# Mutations in a minibinder against a CBS domain-containing protein

The target is a CBS domain-containing protein from Chloroflexota.

Target sequence: MDKERRVRDIYHKGVIFCKPDTPLQEVVRVMADTEIHAIMVAEREGEPPVGVVSHTDAIAHYGEDLTAIQAREVMTPDVISISEDATVEEAASKLLESHIHRLLVVGETGKPLGILSTTDIIREMRGTRWVWYLD

Starting binder sequence: GITSFEKEVQKPDFAVILRLGPNPRDPSGETLVINLIRRHFRNGDPNDYESSEFYIVVFKEDADAALARWVRFFDRYVEDALEAARQ

Computed backbone of the complex, before any changes:
Amino acid sequence: MDKERRVRDIYHKGVIFCKPDTPLQEVVRVMADTEIHAIMVAEREGEPPVGVVSHTDAIAHYGEDLTAIQAREVMTPDVISISEDATVEEAASKLLESHIHRLLVVGETGKPLGILSTTDIIREMRGTRWVWYLD
Amino acid sequence: GITSFEKEVQKPDFAVILRLGPNPRDPSGETLVINLIRRHFRNGDPNDYESSEFYIVVFKEDADAALARWVRFFDRYVEDALEAARQ
Repeated sequence: MDKERRVRDIYHKGVIFCKPDTPLQEVVRVMADTEIHAIMVAEREGEPPVGVVSHTDAIAHYGEDLTAIQAREVMTPDVISISEDATVEEAASKLLESHIHRLLVVGETGKPLGILSTTDIIREMRGTRWVWYLD
Repeated sequence: GITSFEKEVQKPDFAVILRLGPNPRDPSGETLVINLIRRHFRNGDPNDYESSEFYIVVFKEDADAALARWVRFFDRYVEDALEAARQ
């Protein structure tokens, strides 16, 4: 067991982006049908994201006309990132200090690699999968 | 593994494109991009449409599995749209 686990060891690989004017109906459809939990918002392909839409952001609009709401209107506008080389402890501290549930994982050149969530850290804290012992 | 792919369905009321190709922001070739593009034609007019685009950064070693997932999503999406049009 390594002494110190890194973000690269536990994050979810892959990142999905949409444009700010994307209807929330389309965002929700993608989330529901692909089980993606967060979608980055970027003005143009290849540009740094300007926000993120999470499940929490989306469900705040339950019952509204989702075709009339755009991603920019529901997104969390600050995207906070972490290096894939950072320790899991550093990532946990950053999530807590920033009061957020997800970080954009980036490589050496700032390229987006994936998403690290509080759930990913919980799974790391669990360790190996258990069968519950009755004694 | 796969490094390029394209699938397109074009109908009177909509078009959907799924594409896999190089990530222009990653000269190392470690990652690829999947684009999912949807156009919805208002009143069947191909010059009056709304467009949505998603692009997905994936690692090259994960591209086969990712593409299979997105192809399944694409096929289901087209099927649902065709079923709606038959009413």

All structures and binding outcomes described here are computed predictions, not measurements.

## Ile56→Met

The mutation Ile56→Met, in the binder's fourth strand, decreases predicted affinity. Isoleucine rests against target Ile16, while the methionine variant cannot be placed reliably on the target. A β-branched side chain generally suits a strand, so flexible methionine may support this segment less well. The starting design remains the parent sequence, from which the next variant is made.

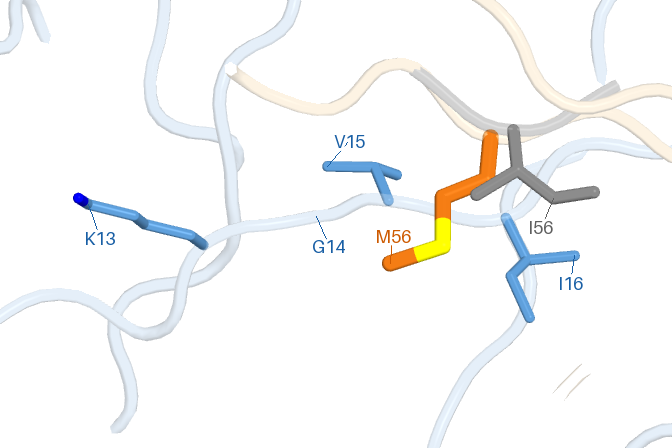
Binder Ile56→Met near target Val15 and Ile16, with the old side chain in gray, the new one in orange and target residues in blue. These views use one predicted model apiece and draw its polar contacts as dashes; the text counts only contacts that most of the models share.

## Phe54→Val

With Phe54→Val, in the same strand, the modelled interaction gets much weaker. The phenylalanine ring touches target Ile16, Cys18, Thr22, Glu26, Val30 and Ile39, a largely hydrophobic patch. The variant has no dependable bound structure, but valine is probably too small to span this surface. The mutation is discarded.

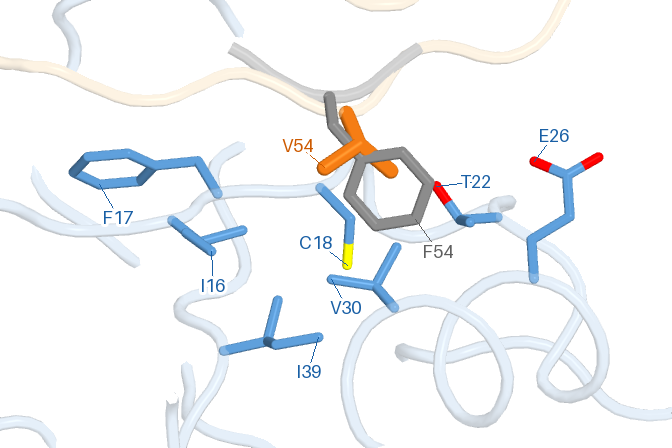
Binder Phe54→Val among target Ile16, Cys18, Val30 and Ile39.

## Asn35→Lys and Glu53→His

The variant combining Asn35→Lys in the third strand with Glu53→His in the fourth is inferior by the score. In the parent sequence, Asn35 only grazes target Glu45, and Glu53 holds a negative charge near that same residue. Relieving the repulsion and adding a positive charge looks favorable, so these contacts do not explain the result, and the variant's own are uncertain. Neither mutation is kept.

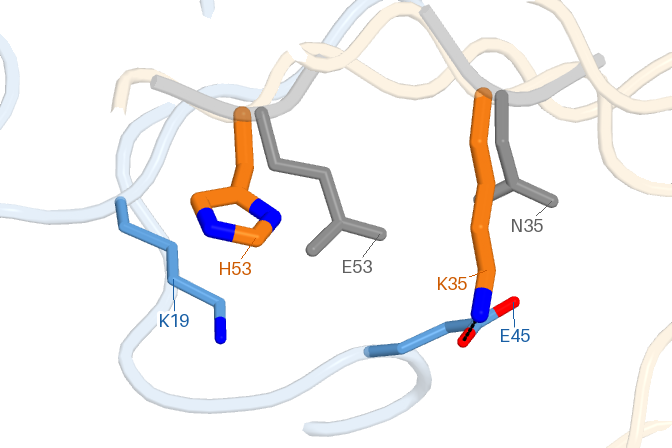
Binder Asn35→Lys and Glu53→His with target Lys19 and Glu45.

## Arg69→Lys

Predicted affinity increases greatly with Arg69→Lys, in the binder's helix. Arginine donates a hydrogen bond to the backbone of target Thr34, whereas lysine packs against that residue. Elsewhere, binder Tyr77 gains packing with target Glu26, binder Arg38 is no longer close to the like charge of target Arg29, and binder Phe59 loses touch with target Tyr11.

Lysine keeps the positive charge with a smaller end group, which may let the helix settle more comfortably on the target. This variant becomes the parent sequence.

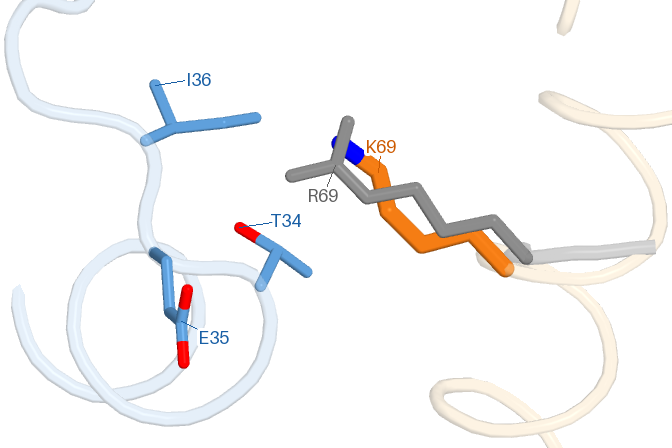
Binder Arg69→Lys beside target Thr34, Glu35 and Ile36.

## Tyr55→Phe and Asp62→Gln

Together, Tyr55→Phe in the fourth strand and Asp62→Gln in the helix leave predicted affinity essentially unchanged. Phe55 preserves the backbone hydrogen bond to target Phe17 and the packing with target Phe17 and Glu45, and also reaches target Arg44. Gln62 lies against target Lys13, which aspartate hardly reaches.

Binder Asn35 gains a hydrogen bond to target Glu45 and binder Glu53 a salt bridge to target Lys19, while binder Asp80 leaves target Arg29. The added contacts bring no net benefit, and the parent sequence is retained.

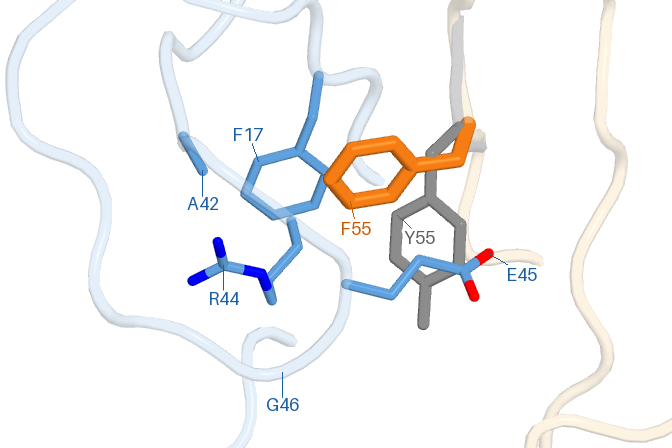
Binder Tyr55→Phe with target Phe17, Arg44 and Glu45.

## Phe54→Ile

Phe54→Ile makes the modelled interaction much weaker. Isoleucine still reaches from the strand to target Ile16, Cys18 and Val30, but loses the ring's contacts with target Glu26, Val27 and Ile39. New packing of binder Val57 on target Phe17 and binder Phe59 on target Tyr11 does not compensate. As with valine, hydrophobicity without the ring's reach appears insufficient, and Phe54 stays.

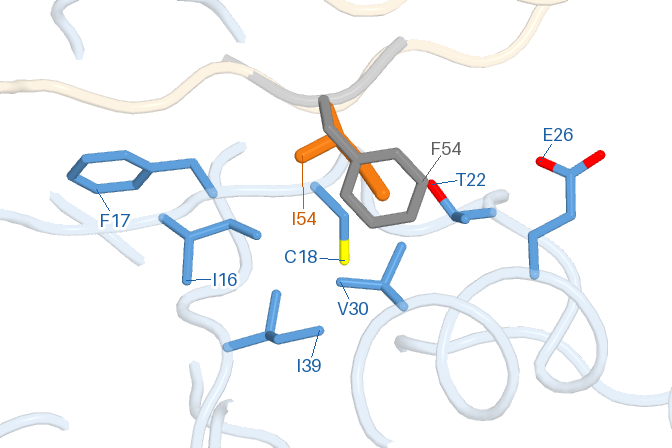
Binder Phe54→Ile among target Ile16, Cys18, Glu26, Val30 and Ile39.

## Lys69→His

The helix mutation Lys69→His is far inferior by the score. Both side chains lie against target Thr34, so that contact alone cannot explain the difference. Binder Tyr77 loses its packing with target Glu26, and binder Asp80 loses target Arg29 and sits near the like charge of target Asp33. Histidine is shorter, stiffer and mostly uncharged, and may seat the helix differently. Lys69 is retained.

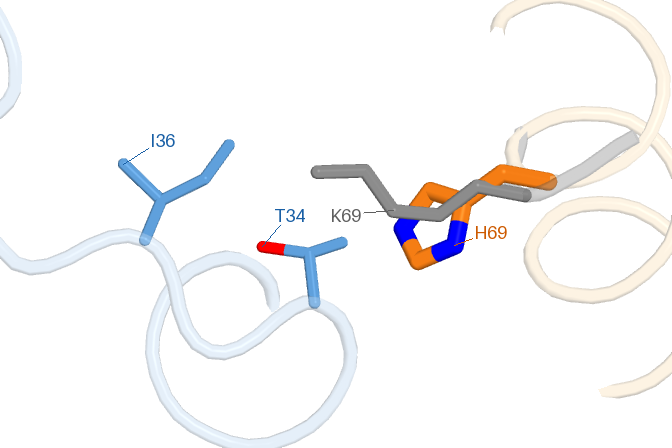
Binder Lys69→His beside target Thr34 and Ile36.

## Asp26→Lys and Tyr55→Glu

When the loop mutation Asp26→Lys accompanies the strand mutation Tyr55→Glu, predicted affinity decreases sharply. In the parent sequence, Asp26 forms a salt bridge with target Lys111, and Tyr55 rests on target Phe17 and Glu45.

No reliable complex emerges for the variant. Each mutation could bring like charges together, lysine near target Lys111 and glutamate near target Glu45, and the second also removes an aromatic ring. Their effects cannot be separated, and both are dropped.

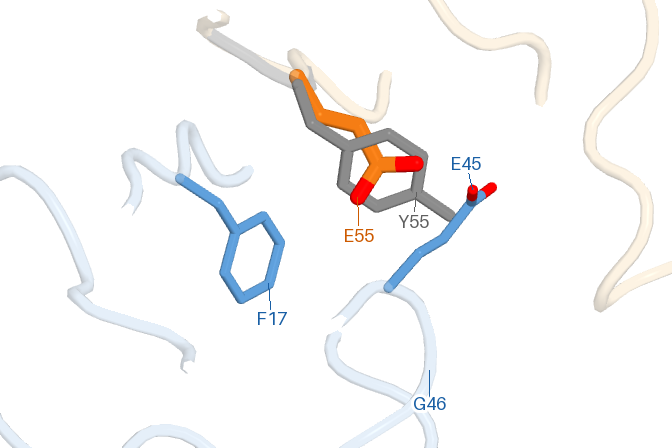
Binder Tyr55→Glu with target Phe17, Glu45 and Gly46.

## Arg25→Phe

The modelled interaction gets stronger with Arg25→Phe, in a binder loop. Arginine packs only against target Gly46, whereas phenylalanine covers both Glu45 and Gly46. A flat ring plausibly suits this target loop, where glycine leaves the backbone accessible.

Packing of binder Tyr77 with target Glu26 and of binder Asp80 with target Arg29 is lost here too, so those losses alone are unlikely to explain the Lys69→His result. Phe25 joins Lys69 in the parent sequence.

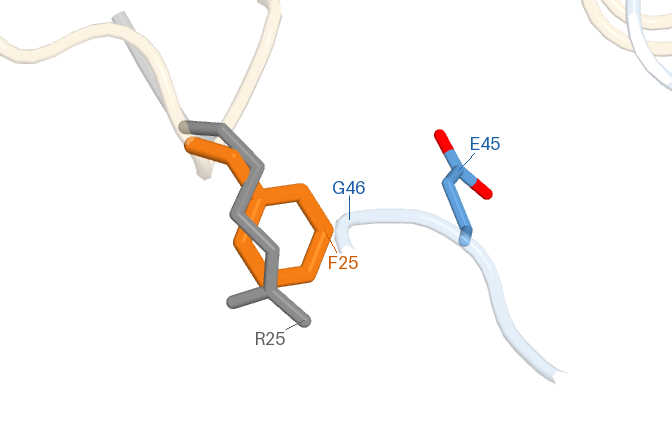
Binder Arg25→Phe beside target Glu45 and Gly46.

## Trp70→Phe

Trp70→Phe, in the helix, decreases predicted affinity. Tryptophan spans target Ile16, Val30, Thr34 and Ile36, while phenylalanine reaches only Ile16 and Thr34. Binder Lys69 gains a hydrogen bond to the backbone of target Thr34, but this apparently cannot replace the nonpolar surface covered by the larger ring system. The parent sequence keeps Trp70.

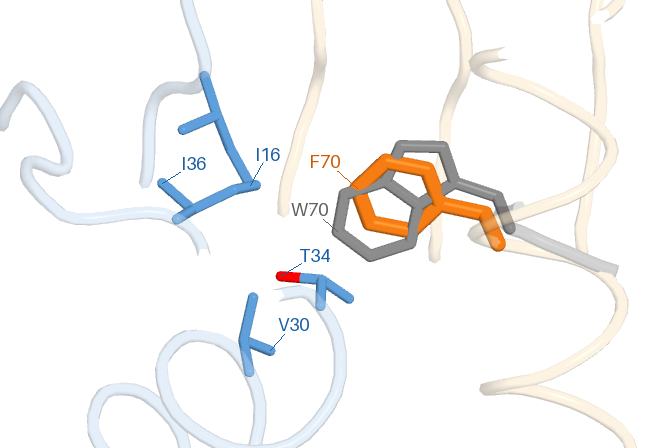
Binder Trp70→Phe among target Ile16, Val30, Thr34 and Ile36.

## His40→Lys and Ala81→Glu

A variant carrying His40→Lys in the third strand and Ala81→Glu in the helix is superior by the score. Position 40 has no persistent target contact with either side chain. Ala81 has none either, but Glu81 forms a salt bridge with target Arg29. That charge pair is a plausible source of the gain, although neither mutation is tested alone. Both enter the parent sequence.

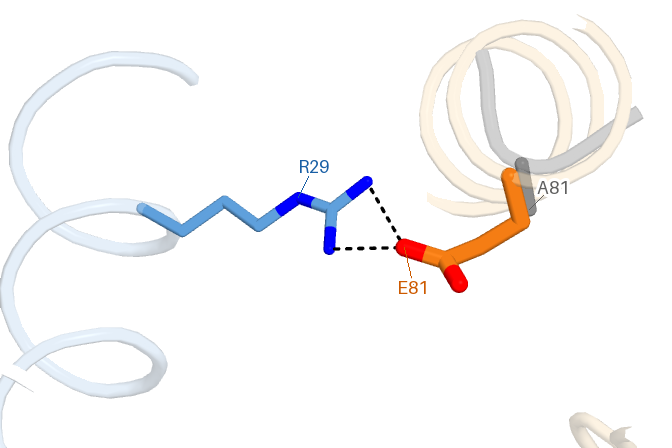
Binder Ala81→Glu with target Arg29.

## Ile56→Met and Asp80→Trp

Pairing Ile56→Met in the fourth strand with Asp80→Trp in the helix makes the modelled interaction much weaker. Methionine keeps isoleucine's contact with target Ile16. Tryptophan removes a negative charge near target Asp33 and lies against target Arg29. These contacts do not account for the loss. Ile56→Met is unfavorable alone in the starting design and may contribute, but its share here is unknown. Neither mutation is adopted.

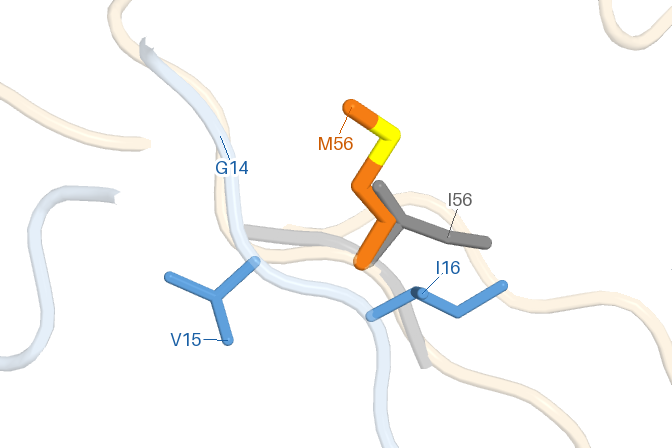
Binder Ile56→Met near target Gly14, Val15 and Ile16.

## Phe54→Glu

Predicted affinity decreases steeply with Phe54→Glu. In the parent sequence, this strand residue contacts target Ile16, Cys18, Thr22, Glu26, Val27, Val30 and Ile39. The variant's placement is uncertain, but keeping the same arrangement would bury a carboxylate among nonpolar groups and near target Glu26, probably at a high cost. Phenylalanine is retained.

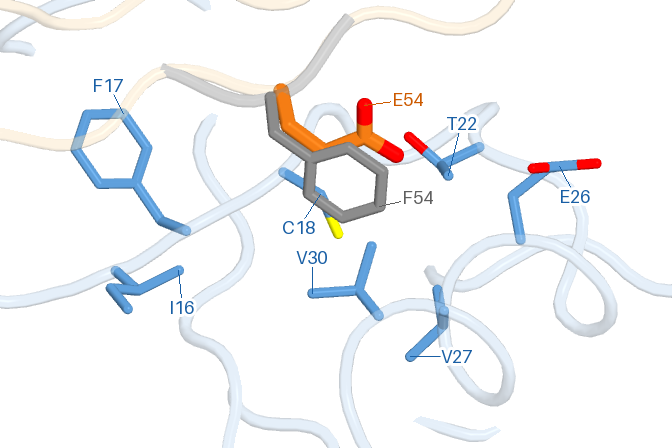
Binder Phe54→Glu among target Ile16, Cys18, Glu26, Val27 and Val30.

## Phe25→Tyr

The loop mutation Phe25→Tyr is about level with the parent sequence by the score. Tyrosine covers target Glu45 and Gly46 as phenylalanine does, although binder Phe54 loses contact with target Thr22. The shared ring seems to supply the useful packing, with little effect from the hydroxyl. Phe25 stays.

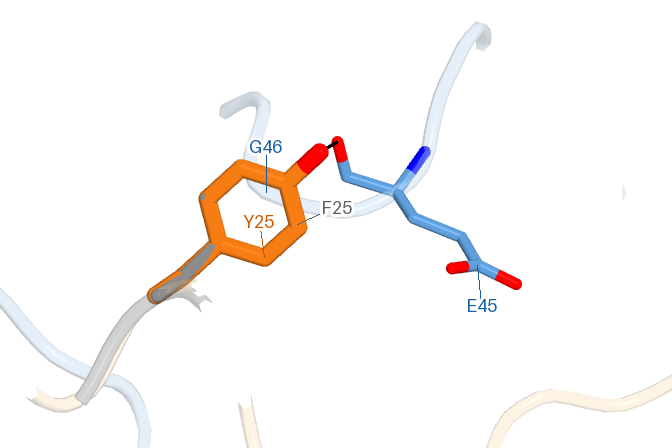
Binder Phe25→Tyr beside target Glu45 and Gly46.

## Asp80→Glu

With Asp80→Glu, in the helix, the modelled interaction is about as strong as before. The longer side chain forms a salt bridge with target Arg29 but, like aspartate, remains near the negative charge of target Asp33. Binder Glu81 already pairs with that arginine, so a second partner may add little. The parent sequence is unchanged.

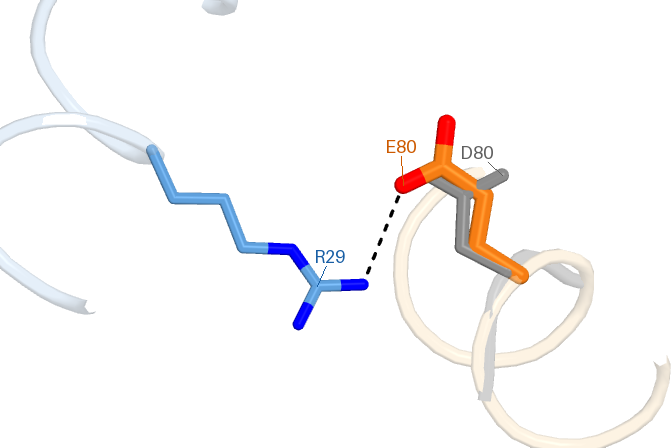
Binder Asp80→Glu with target Arg29.

## Phe54→Tyr and Trp70→His

The combination of Phe54→Tyr in the fourth strand and Trp70→His in the helix is far inferior by the score. The original rings both touch target Ile16 and Val30, and the variant yields no trustworthy bound arrangement. Tyrosine may push a hydroxyl into a nonpolar site, while histidine offers a smaller, more polar ring than tryptophan. Either or both could be responsible, and neither is kept.

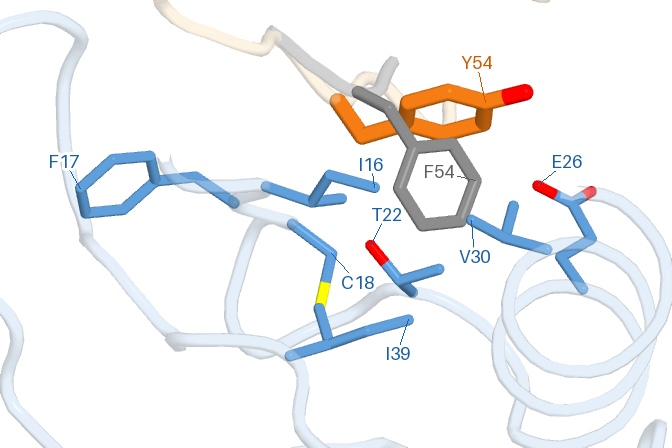
Binder Phe54→Tyr among target Ile16, Cys18, Val30 and Ile39.

## The design with Arg25→Phe, His40→Lys, Arg69→Lys and Ala81→Glu

The best design overall carries these four mutations. Its predicted affinity is far higher than that of the starting design, and its interface is modelled with confidence.

Final binder sequence: GITSFEKEVQKPDFAVILRLGPNPFDPSGETLVINLIRRKFRNGDPNDYESSEFYIVVFKEDADAALAKWVRFFDRYVEDELEAARQ

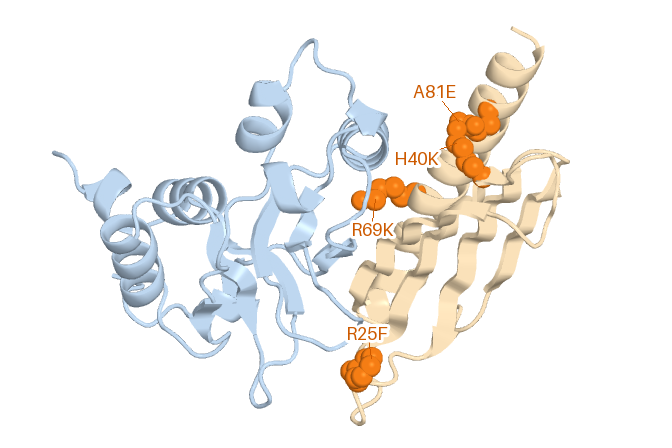
The whole final complex, with the target in pale blue, the binder in pale orange and the side chains that differ from the start as orange spheres.

## What this target wants from a binder

The predictions favor an aromatic core beside a pair of strands. Binder Tyr55 and Val57 form backbone hydrogen bonds with target Phe17 and Val15, while binder Phe54, Ile56, Trp70 and Phe73 cover the surface around target Ile16 and Val30. Among the side chains tried, phenylalanine is strongly preferred at position 54, with isoleucine favored at 56 and tryptophan at 70.

Around this core, the models favor lysine over arginine or histidine at binder position 69, and phenylalanine or tyrosine at 25. Binder Glu81, favored in combination with Lys40, pairs with target Arg29. Other acidic binder residues meet target lysines: Asp26 and Glu30 pair with Lys111, and Glu61 and Asp62 with Lys13.

The predictions argue against aliphatic or acidic replacements for binder Phe54, a smaller ring at 70, and combining lysine at 26 with glutamate at 55. They also give little reason to add peripheral contacts for their own sake, since a new salt bridge can leave predicted affinity unchanged.